# Mutating an antibody against a Legionella coiled-coil protein

The target is a coiled-coil protein from Legionella, possibly a single domain of it. The site is a mostly helical surface mixing charged and hydrophobic side chains.

Target sequence: MNNMNDVTNLLSSLEPEFNDFHNLIKDMALVDSSYKKEFTYMKVLVNKGKSTPNFTRKINLLINELNHFGEVLDKIAEDDEARESYVKMGLLDKSVALQKRILSKFS

Starting antibody Fv: VH: QVQLVQSGAEVKKPGSSVKVSCKASGYTRLIKYISWVRQAPGQGLEWMGRINTESGKTNYAQKFQGRVTITADKSTSTAYMELSSLRSEDTAVYYCAREISRILGPGPPAYWGQGTTVTVSS VL: QSVLTQPPSASGTPGQRVTISCSGSSSFSGDFKVNWYQQLPGTAPKLLIYDNNKRARGVPDRFSGSKSGTSASLAISGLQSEDEADYYCAAWDGSSDTWVFGGGIKLTVL

The two are predicted to dock like this:
Amino acid sequence: MNNMNDVTNLLSSLEPEFNDFHNLIKDMALVDSSYKKEFTYMKVLVNKGKSTPNFTRKINLLINELNHFGEVLDKIAEDDEARESYVKMGLLDKSVALQKRILSKFS
Amino acid sequence: QVQLVQSGAEVKKPGSSVKVSCKASGYTRLIKYISWVRQAPGQGLEWMGRINTESGKTNYAQKFQGRVTITADKSTSTAYMELSSLRSEDTAVYYCAREISRILGPGPPAYWGQGTTVTVSS
Amino acid sequence: QSVLTQPPSASGTPGQRVTISCSGSSSFSGDFKVNWYQQLPGTAPKLLIYDNNKRARGVPDRFSGSKSGTSASLAISGLQSEDEADYYCAAWDGSSDTWVFGGGIKLTVL
Repeated sequence: MNNMNDVTNLLSSLEPEFNDFHNLIKDMALVDSSYKKEFTYMKVLVNKGKSTPNFTRKINLLINELNHFGEVLDKIAEDDEARESYVKMGLLDKSVALQKRILSKFS
Repeated sequence: QVQLVQSGAEVKKPGSSVKVSCKASGYTRLIKYISWVRQAPGQGLEWMGRINTESGKTNYAQKFQGRVTITADKSTSTAYMELSSLRSEDTAVYYCAREISRILGPGPPAYWGQGTTVTVSS
Repeated sequence: QSVLTQPPSASGTPGQRVTISCSGSSSFSGDFKVNWYQQLPGTAPKLLIYDNNKRARGVPDRFSGSKSGTSASLAISGLQSEDEADYYCAAWDGSSDTWVFGGGIKLTVL
């Protein structure tokens, strides 16, 4: 993807995934107080990205937050108590599924 | 927590091959890349290669290209590293490690197995 | 050929601050991101710092990382005897799609 039309088309095709991501972050923030601050901040940044008019800046902001989301998932997976809570809520499975959906659109 | 458990120590003769396994347990659905790193006695860490456990795509360090084969079996959550044409210089501890998950760009090796000692002697 | 260079050893005394360095060859791309590992004798490496300055889970805040250009530093404040270990830097070489480790540095706590 090397031009403005490619970036615009990518953003349009990812709109459902970005909405699902924002909603997932909201749910993730409610499960365990140890991770609430990180997910709440992430939610703020994703909302800012949704309103960002520059397409390149918007996509870069979103990719940064998706990478940060993956890092927090890794921390949760190492935290036995938190992991168990997130697994019970189905949120780790939902997170993995969303990452796969998003990744498939970048290839 | 996600744990990586490696196969046991091996003693091999020069010219043979070794295949080390690395089984993941716990919440393994987050695993995307497994790296292999070795360390000869008294020496530093040496990265050998990695595999994307979903696509099977591999990247190898140039030094090991042609001698190393990394594979993964998703159904058993197990990765394998096979090193052929062994020499005494291949005596080392071999580690697997799960990389930090990233949507784009590489994640560093973060969660390590216990190591597998491979001794190559005549 | 991408190379990370570390001095072979460093030393400090308990309670002091020590800085451990890592230099990347010019072949590393413009977004140089360094990761730091601690290896205690007889154990697997442990990730301390990733992406230059982020602490891994459970790593005390007396460990910190920084970089300038292709030079990176790991600082350990309030040095303790259990910090005596080997320390490795690592970075991704985007041109070959490979991880590169530095040669490691043995930290002695006197």

Numbering is sequential along each chain, rather than by an antibody scheme. All structures and binding effects here are computed and would need confirming by experiment. Each candidate is compared with the working design, the best so far, and its mutations are dropped unless stated otherwise.

## Heavy-chain arginine 29 to histidine and arginine 102 to glutamine

Heavy-chain Arg29 and Arg102 form salt bridges with target Asp93 and Glu71, respectively. What happens with largely neutral replacements?

Prediction: Computed binding goes down. No reliable pose emerges, but lost charge pairing is a plausible cause.

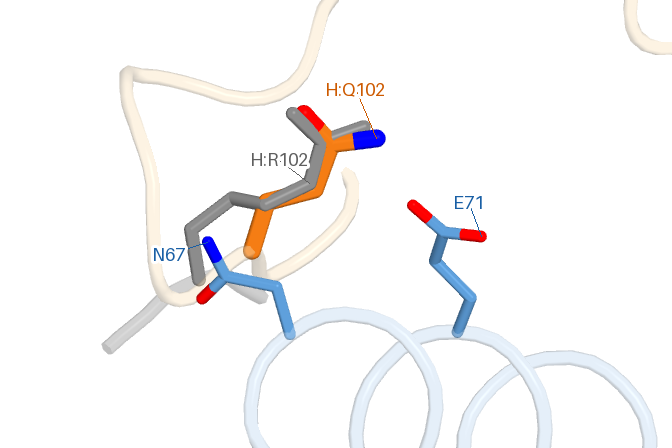
Heavy-chain arginine 102 (gray) to glutamine (orange), overlaid on the earlier pose beside target Asn67 and Glu71 (blue). Throughout, dashed lines are the polar contacts of just the one model drawn; the description keeps to bonds found in a majority of the models.

## Heavy-chain isoleucine 100 to lysine; light-chain tyrosine 50 to histidine

Heavy-chain Ile100 grazes target Glu71 and Asp74, while light-chain Tyr50 rests against that glutamate. How do lysine and histidine fare here?

Prediction: Computed binding drops. Lysine seems suited to these acids, and without a trustworthy pose the loss is unexplained.

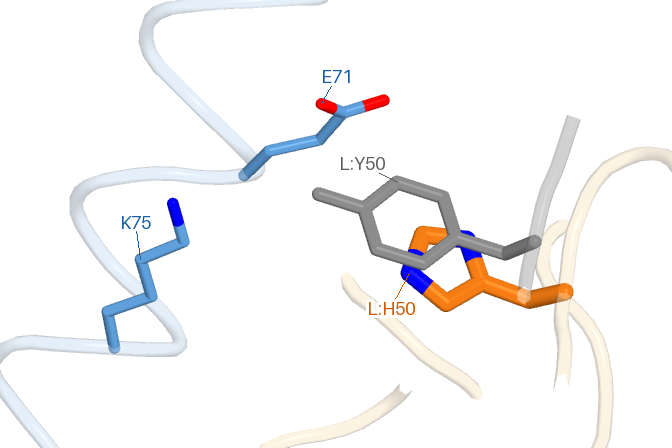
Light-chain tyrosine 50 to histidine, beside target Glu71 and Lys75.

## Heavy-chain tyrosine 27 to threonine and lysine 32 to isoleucine

Heavy-chain Tyr27 lies against target Val87 and Leu92 and hydrogen-bonds to Asp93; heavy-chain Lys32 has no steady partner. What does replacing both do?

Prediction: Computed binding goes down, leaving the pose uncertain. Threonine may be too short to replace the ring.

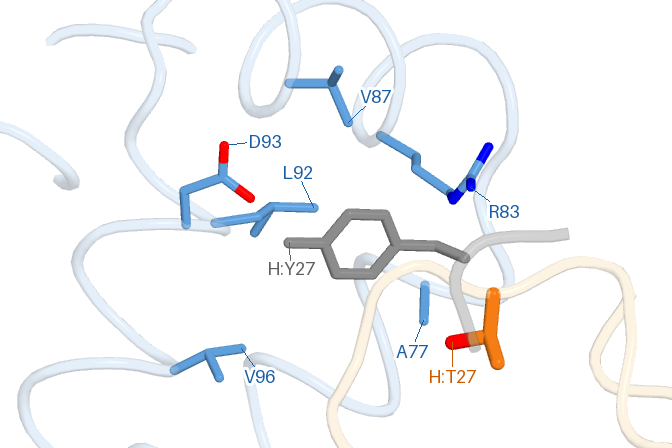
Heavy-chain tyrosine 27 to threonine, near target Val87, Leu92 and Asp93.

## Heavy-chain leucine 30 to tyrosine, glutamate 54 to aspartate, isoleucine 100 to tyrosine and isoleucine 103 to serine

In the heavy chain, Leu30 contacts target Leu73 and Val96, Glu54 pairs with target Lys100, Ile100 makes little contact, and Ile103 meets target Leu66 and Gln99. How does this reshaping fare?

Prediction: Computed binding falls sharply, with no dependable pose. Disrupted hydrophobic packing is one possible reason.

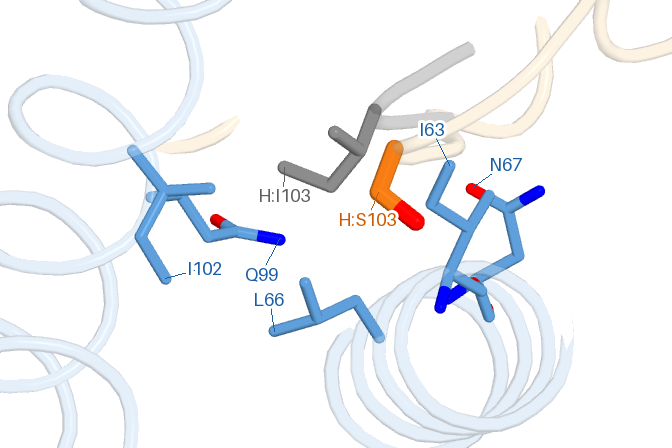
Heavy-chain isoleucine 103 to serine, overlaid on the earlier pose near target Leu66 and Gln99.

## Heavy-chain leucine 30 to tryptophan and tyrosine 111 to histidine

Heavy-chain Leu30 sits against target Leu73 and Val96, and heavy-chain Tyr111 against target Asp74 and Glu78. What if the first grows and the second shrinks?

Prediction: Computed binding goes down. The pose is unresolved, though tryptophan may crowd the space leucine fills.

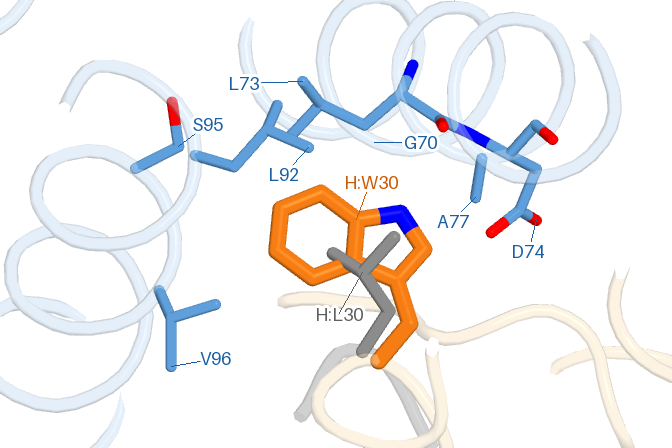
Heavy-chain leucine 30 to tryptophan, among target Leu73, Ala77 and Val96.

## Heavy-chain glutamate 54 to aspartate and serine 101 to proline

Heavy-chain Glu54 pairs with target Lys100, and heavy-chain Ser101 makes a backbone hydrogen bond to target Asp74. What do a shorter acid and a rigid ring change?

Prediction: Computed binding holds about level. The aspartate only brushes target Lys100, and heavy-chain Tyr27 loses its hydrogen bonding to target Asp93. Proline's packing against target Asp74 may compensate.

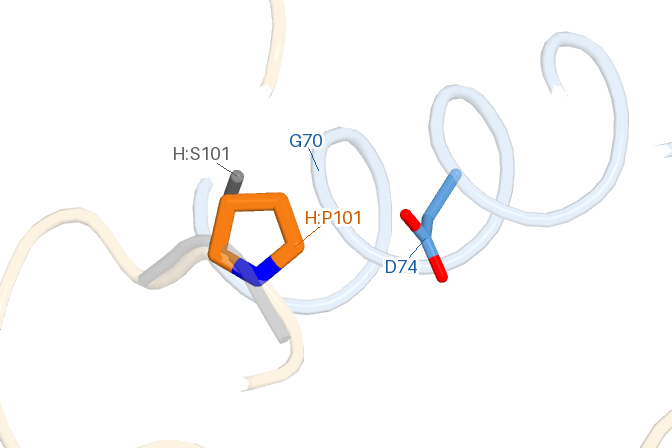
Heavy-chain serine 101 to proline, beside target Gly70 and Asp74.

## Heavy-chain isoleucine 103 to leucine and tyrosine 111 to glycine

Heavy-chain Ile103 touches target Leu66 and Gln99; heavy-chain Tyr111 touches target Asp74 and Glu78. What follows from moving a branch and removing a ring?

Prediction: Computed binding is essentially unchanged. Leucine additionally reaches target Ile102 and Leu103, perhaps offsetting the contacts glycine gives up.

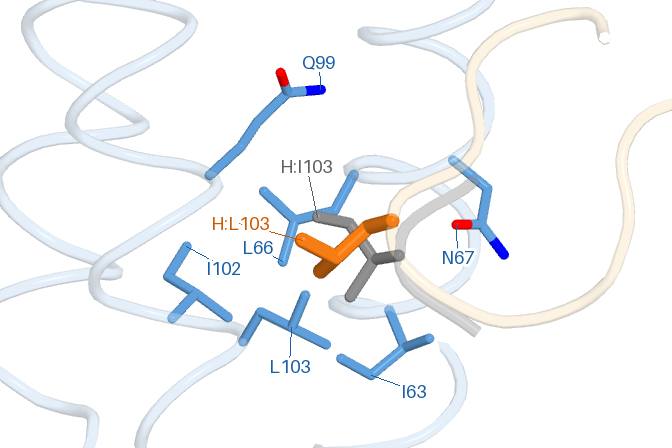
Heavy-chain isoleucine 103 to leucine, near target Leu66, Ile102 and Leu103.

## Heavy-chain lysine 32 to arginine and serine 101 to tyrosine

Heavy-chain Lys32 lacks a stable contact, while heavy-chain Ser101 has its backbone bond to target Asp74. How do larger side chains fare?

Prediction: Computed binding goes up, and both mutations enter the working design. Tyrosine keeps the backbone bond, packs against target Gly70 and Gln99, and hydrogen-bonds to the latter. Arginine only skims target Leu103. Fuller coverage of the helices may explain the pair's gain.

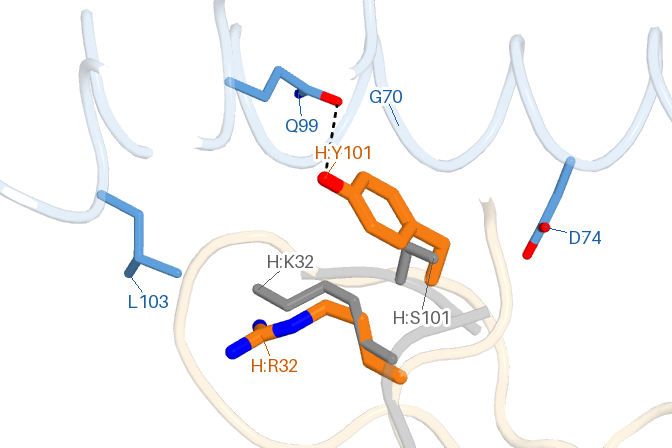
Heavy-chain serine 101 to tyrosine and lysine 32 to arginine, with target Gly70, Gln99 and Leu103.

## Heavy-chain leucine 30 to asparagine and isoleucine 103 to leucine; light-chain tyrosine 50 to arginine and arginine 57 to tyrosine

Heavy-chain Leu30 and Ile103 cover hydrophobic patches around target Val96 and Leu66. Light-chain Tyr50 grazes target Glu71, and light-chain Arg57 meets target Asp79. What does changing them together do?

Prediction: Computed binding goes far down, without a credible pose. Polar asparagine may be poorly suited to its hydrophobic surroundings.

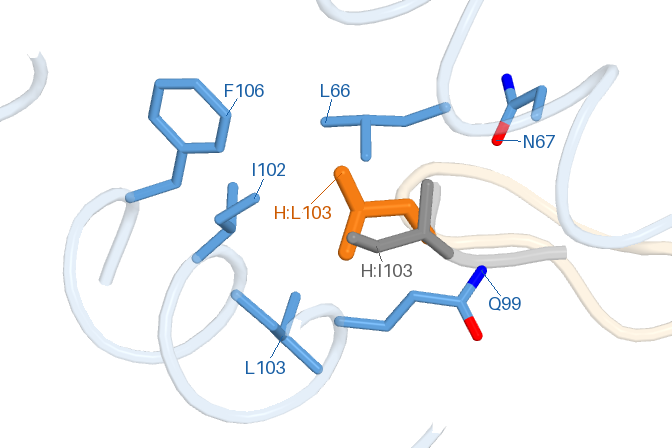
Heavy-chain isoleucine 103 to leucine, beside target Leu66, Asn67 and Phe106.

## Heavy-chain tyrosine 27 to phenylalanine and leucine 104 to serine

Heavy-chain Tyr27 engages target Leu92 and Asp93; heavy-chain Leu104 touches target Ile63 and makes a backbone bond to Asn67. What if one position loses a hydroxyl and the other gains one?

Prediction: Computed binding declines. The pose shifts, phenylalanine loses steady contact, and serine keeps the packing without the backbone bond. Those hydrogen bonds may help position the antibody.

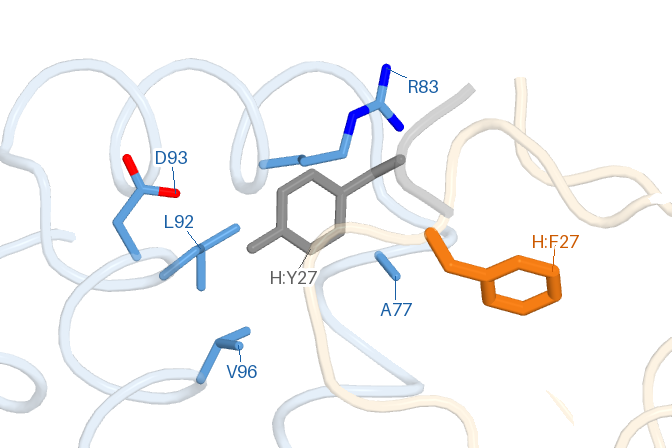
Heavy-chain tyrosine 27 to phenylalanine, near target Leu92 and Asp93.

## Heavy-chain arginine 29 to lysine, isoleucine 100 to arginine and leucine 104 to proline; light-chain phenylalanine 28 to leucine

In the heavy chain, Arg29 pairs with target Asp93, Ile100 skims target Glu71 and Asp74, and Leu104 meets target Ile63 and Asn67. Light-chain Phe28 has no steady contact. How does this combination fare?

Prediction: Computed binding rises, and all four are carried forward. Lysine keeps the salt bridge, proline rests on target Phe106, and the light-chain leucine stays uninvolved. Arginine only grazes the acids, though it may attract them electrostatically. No single mutation can be credited.

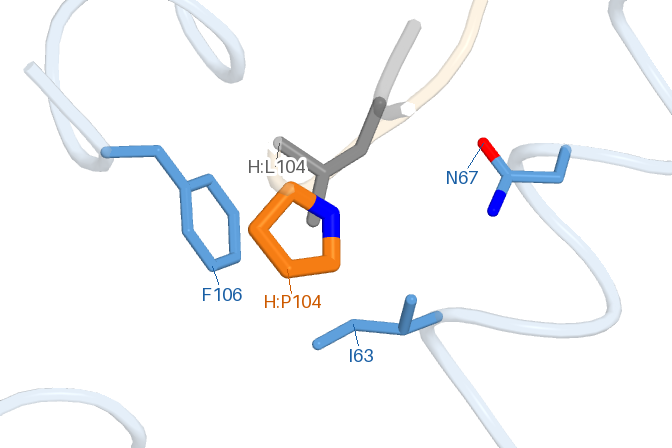
Heavy-chain leucine 104 to proline, with target Ile63, Asn67 and Phe106.

## Heavy-chain lysine 29 to arginine, arginine 100 to isoleucine, tyrosine 101 to asparagine and proline 104 to leucine

In the heavy chain, Lys29 pairs with target Asp93, Arg100 brushes the acids, Tyr101 covers target Gln99 and Leu103, and Pro104 meets target Phe106. What do three reversions plus asparagine yield?

Prediction: Computed binding goes down. Asparagine hydrogen-bonds to target Gln99 and leucine regains its earlier contacts, so contacts alone explain little. Losing the positive charge or the packing against target Leu103 may matter.

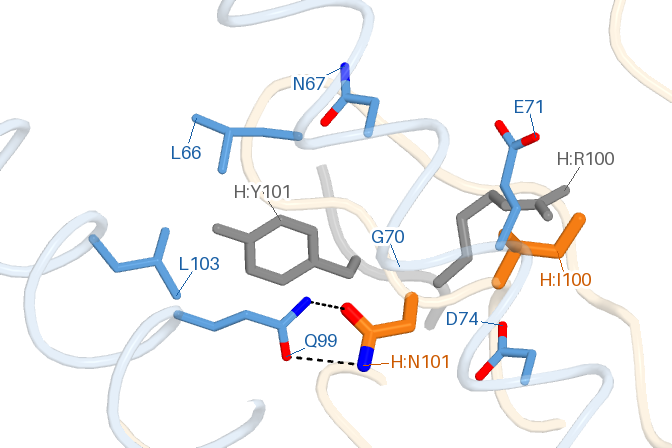
Heavy-chain tyrosine 101 to asparagine and arginine 100 to isoleucine, near target Asp74, Gln99 and Leu103.

## Heavy-chain arginine 32 to tyrosine and tyrosine 101 to glutamate

Heavy-chain Arg32 and Tyr101 now both lean on target Leu103, the tyrosine also on target Gln99. What happens when the ring changes places and an acid enters?

Prediction: Computed binding goes up, making this the working design. Heavy-chain Tyr32 lies against target Lys100 and Leu103 and hydrogen-bonds to the backbone of target Ser104. Glutamate still touches target Leu103 but sits near the like-charged Asp74. The ring's fit may outweigh that repulsion, although neither mutation is tested alone.

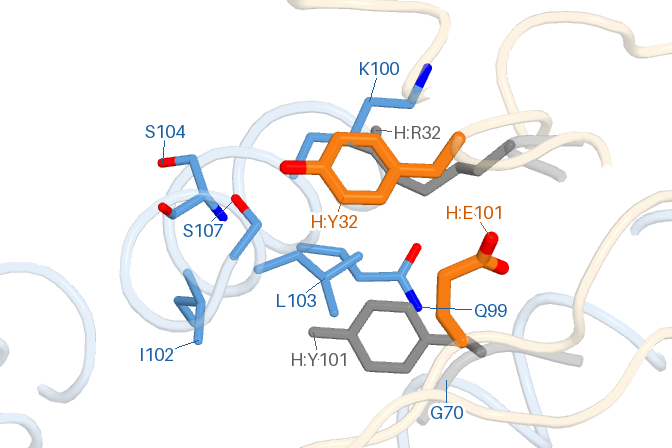
Heavy-chain tyrosine 101 to glutamate and arginine 32 to tyrosine, with target Lys100, Leu103 and Ser104.

## Heavy-chain isoleucine 31 to alanine, tyrosine 32 to methionine, glutamate 54 to asparagine and arginine 100 to histidine

Heavy-chain Ile31, Tyr32 and Glu54 all engage target Lys100, while heavy-chain Arg100 now forms a salt bridge with target Asp74. What does replacing this network do?

Prediction: Computed binding drops steeply. No pose is convincing, but removing salt bridges and the ring together is a likely cause.

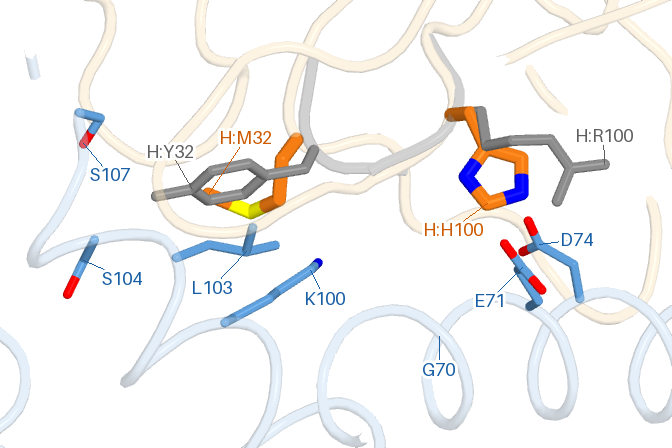
Heavy-chain tyrosine 32 to methionine and arginine 100 to histidine, overlaid on the earlier pose near target Asp74 and Lys100.

## Heavy-chain tyrosine 32 to glutamine; light-chain glycine 94 to aspartate

Heavy-chain Tyr32 contacts target Lys100, Leu103 and Ser104; light-chain Gly94 has no lasting contact. How do an amide and an acid compare?

Prediction: Computed binding goes far down. Glutamine touches target Lys100 and hydrogen-bonds to Gln99 but misses Leu103 and Ser104. The aspartate finds no partner, so the lost ring is a plausible, unproven explanation.

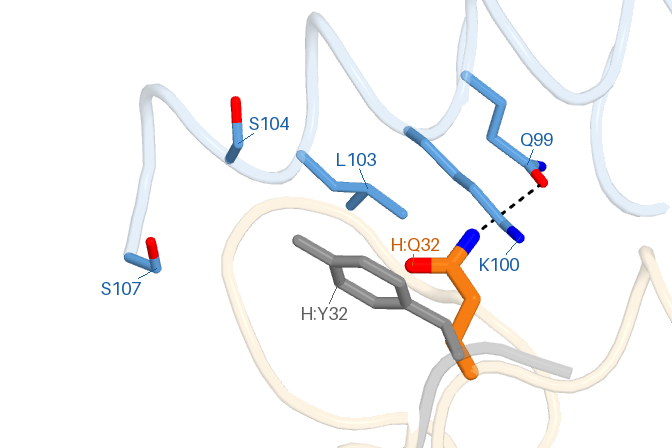
Heavy-chain tyrosine 32 to glutamine, beside target Gln99, Lys100 and Leu103.

## Heavy-chain tyrosine 32 to arginine and glutamate 54 to aspartate

Heavy-chain Tyr32 and Glu54 both press against target Lys100. What comes of restoring arginine and shortening the acid?

Prediction: There is a large fall in computed binding. Arginine still packs against target Lys100 and Leu103, and aspartate keeps the salt bridge. However, the hydrogen bond to target Ser104 disappears, as does heavy-chain Ile31's backbone bond, suggesting that precise fit matters here.

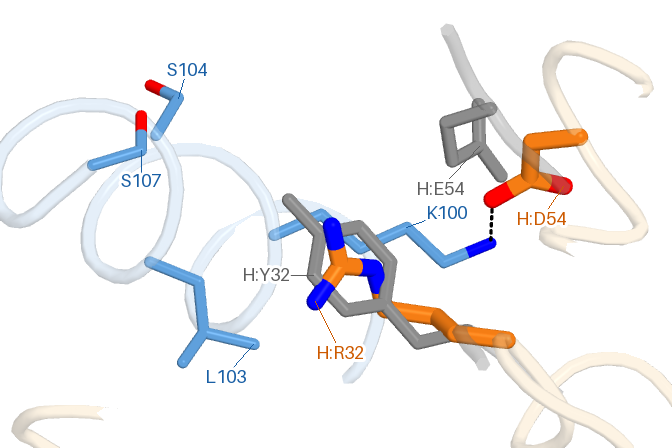
Heavy-chain tyrosine 32 to arginine and glutamate 54 to aspartate, near target Lys100, Leu103 and Ser104.

## Heavy-chain tyrosine 27 to phenylalanine, tyrosine 33 to serine and tyrosine 111 to aspartate; light-chain lysine 54 to glycine

Heavy-chain Tyr27 and Tyr111 hydrogen-bond to target Asp93 and Glu78, respectively. Heavy-chain Tyr33 grazes target Ser107, and light-chain Lys54 pairs with target Glu71. What is the effect of exchanging them?

Prediction: Computed binding goes down. Phenylalanine packs against target Ala77, Arg83 and Leu92 without hydrogen bonding, and the other replacements make no steady contact. Depriving the target's acids of partners probably contributes.

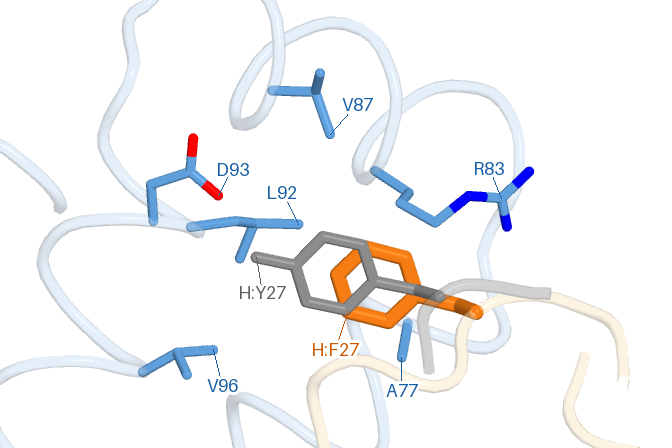
Heavy-chain tyrosine 27 to phenylalanine, among target Ala77, Arg83, Leu92 and Asp93.

## The final design and what this target wants

The best design carries heavy-chain Lys29, Tyr32, Arg100, Glu101 and Pro104, plus light-chain Leu28. Its computed binding is far above the start's, and its interface is confidently modelled.

Final sequence: VH: QVQLVQSGAEVKKPGSSVKVSCKASGYTKLIYYISWVRQAPGQGLEWMGRINTESGKTNYAQKFQGRVTITADKSTSTAYMELSSLRSEDTAVYYCARERERIPGPGPPAYWGQGTTVTVSS VL: QSVLTQPPSASGTPGQRVTISCSGSSSLSGDFKVNWYQQLPGTAPKLLIYDNNKRARGVPDRFSGSKSGTSASLAISGLQSEDEADYYCAAWDGSSDTWVFGGGIKLTVL

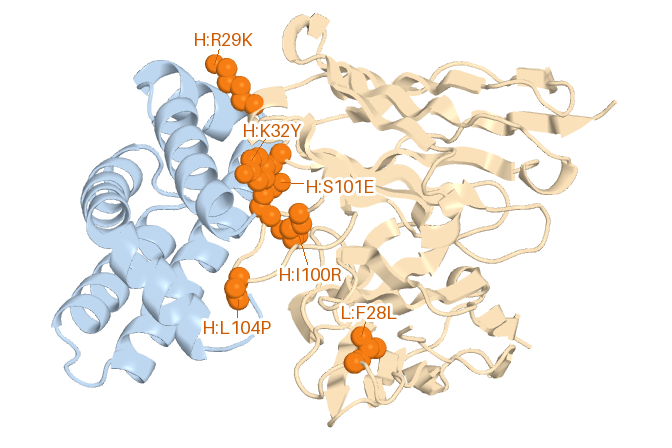
The final complex, with the target pale blue, the antibody pale orange and side chains that differ from the start as orange spheres.

The predictions favor tyrosines that both pack and hydrogen-bond: heavy-chain Tyr27 at target Leu92 and Asp93, and heavy-chain Tyr32 at target Lys100, Leu103 and Ser104. They also favor modestly sized hydrophobic residues, with heavy-chain Leu30 on target Val96, and heavy-chain Ile103 and Pro104 around target Leu66 and Phe106.

Charges are mostly complementary. Heavy-chain Lys29 meets target Asp93, heavy-chain Arg98 and Arg100 meet target Asp74, light-chain Lys54 and Arg57 meet target Glu71 and Glu78, and heavy-chain Glu54 meets target Lys100. Heavy-chain position 101 accepts varied chemistry, even an acid.

The predictions argue against replacing heavy-chain Tyr27 or Tyr32, placing bulky or polar residues at heavy-chain position 30, and neutralizing salt bridges. Because every candidate combines mutations, these preferences remain inferences.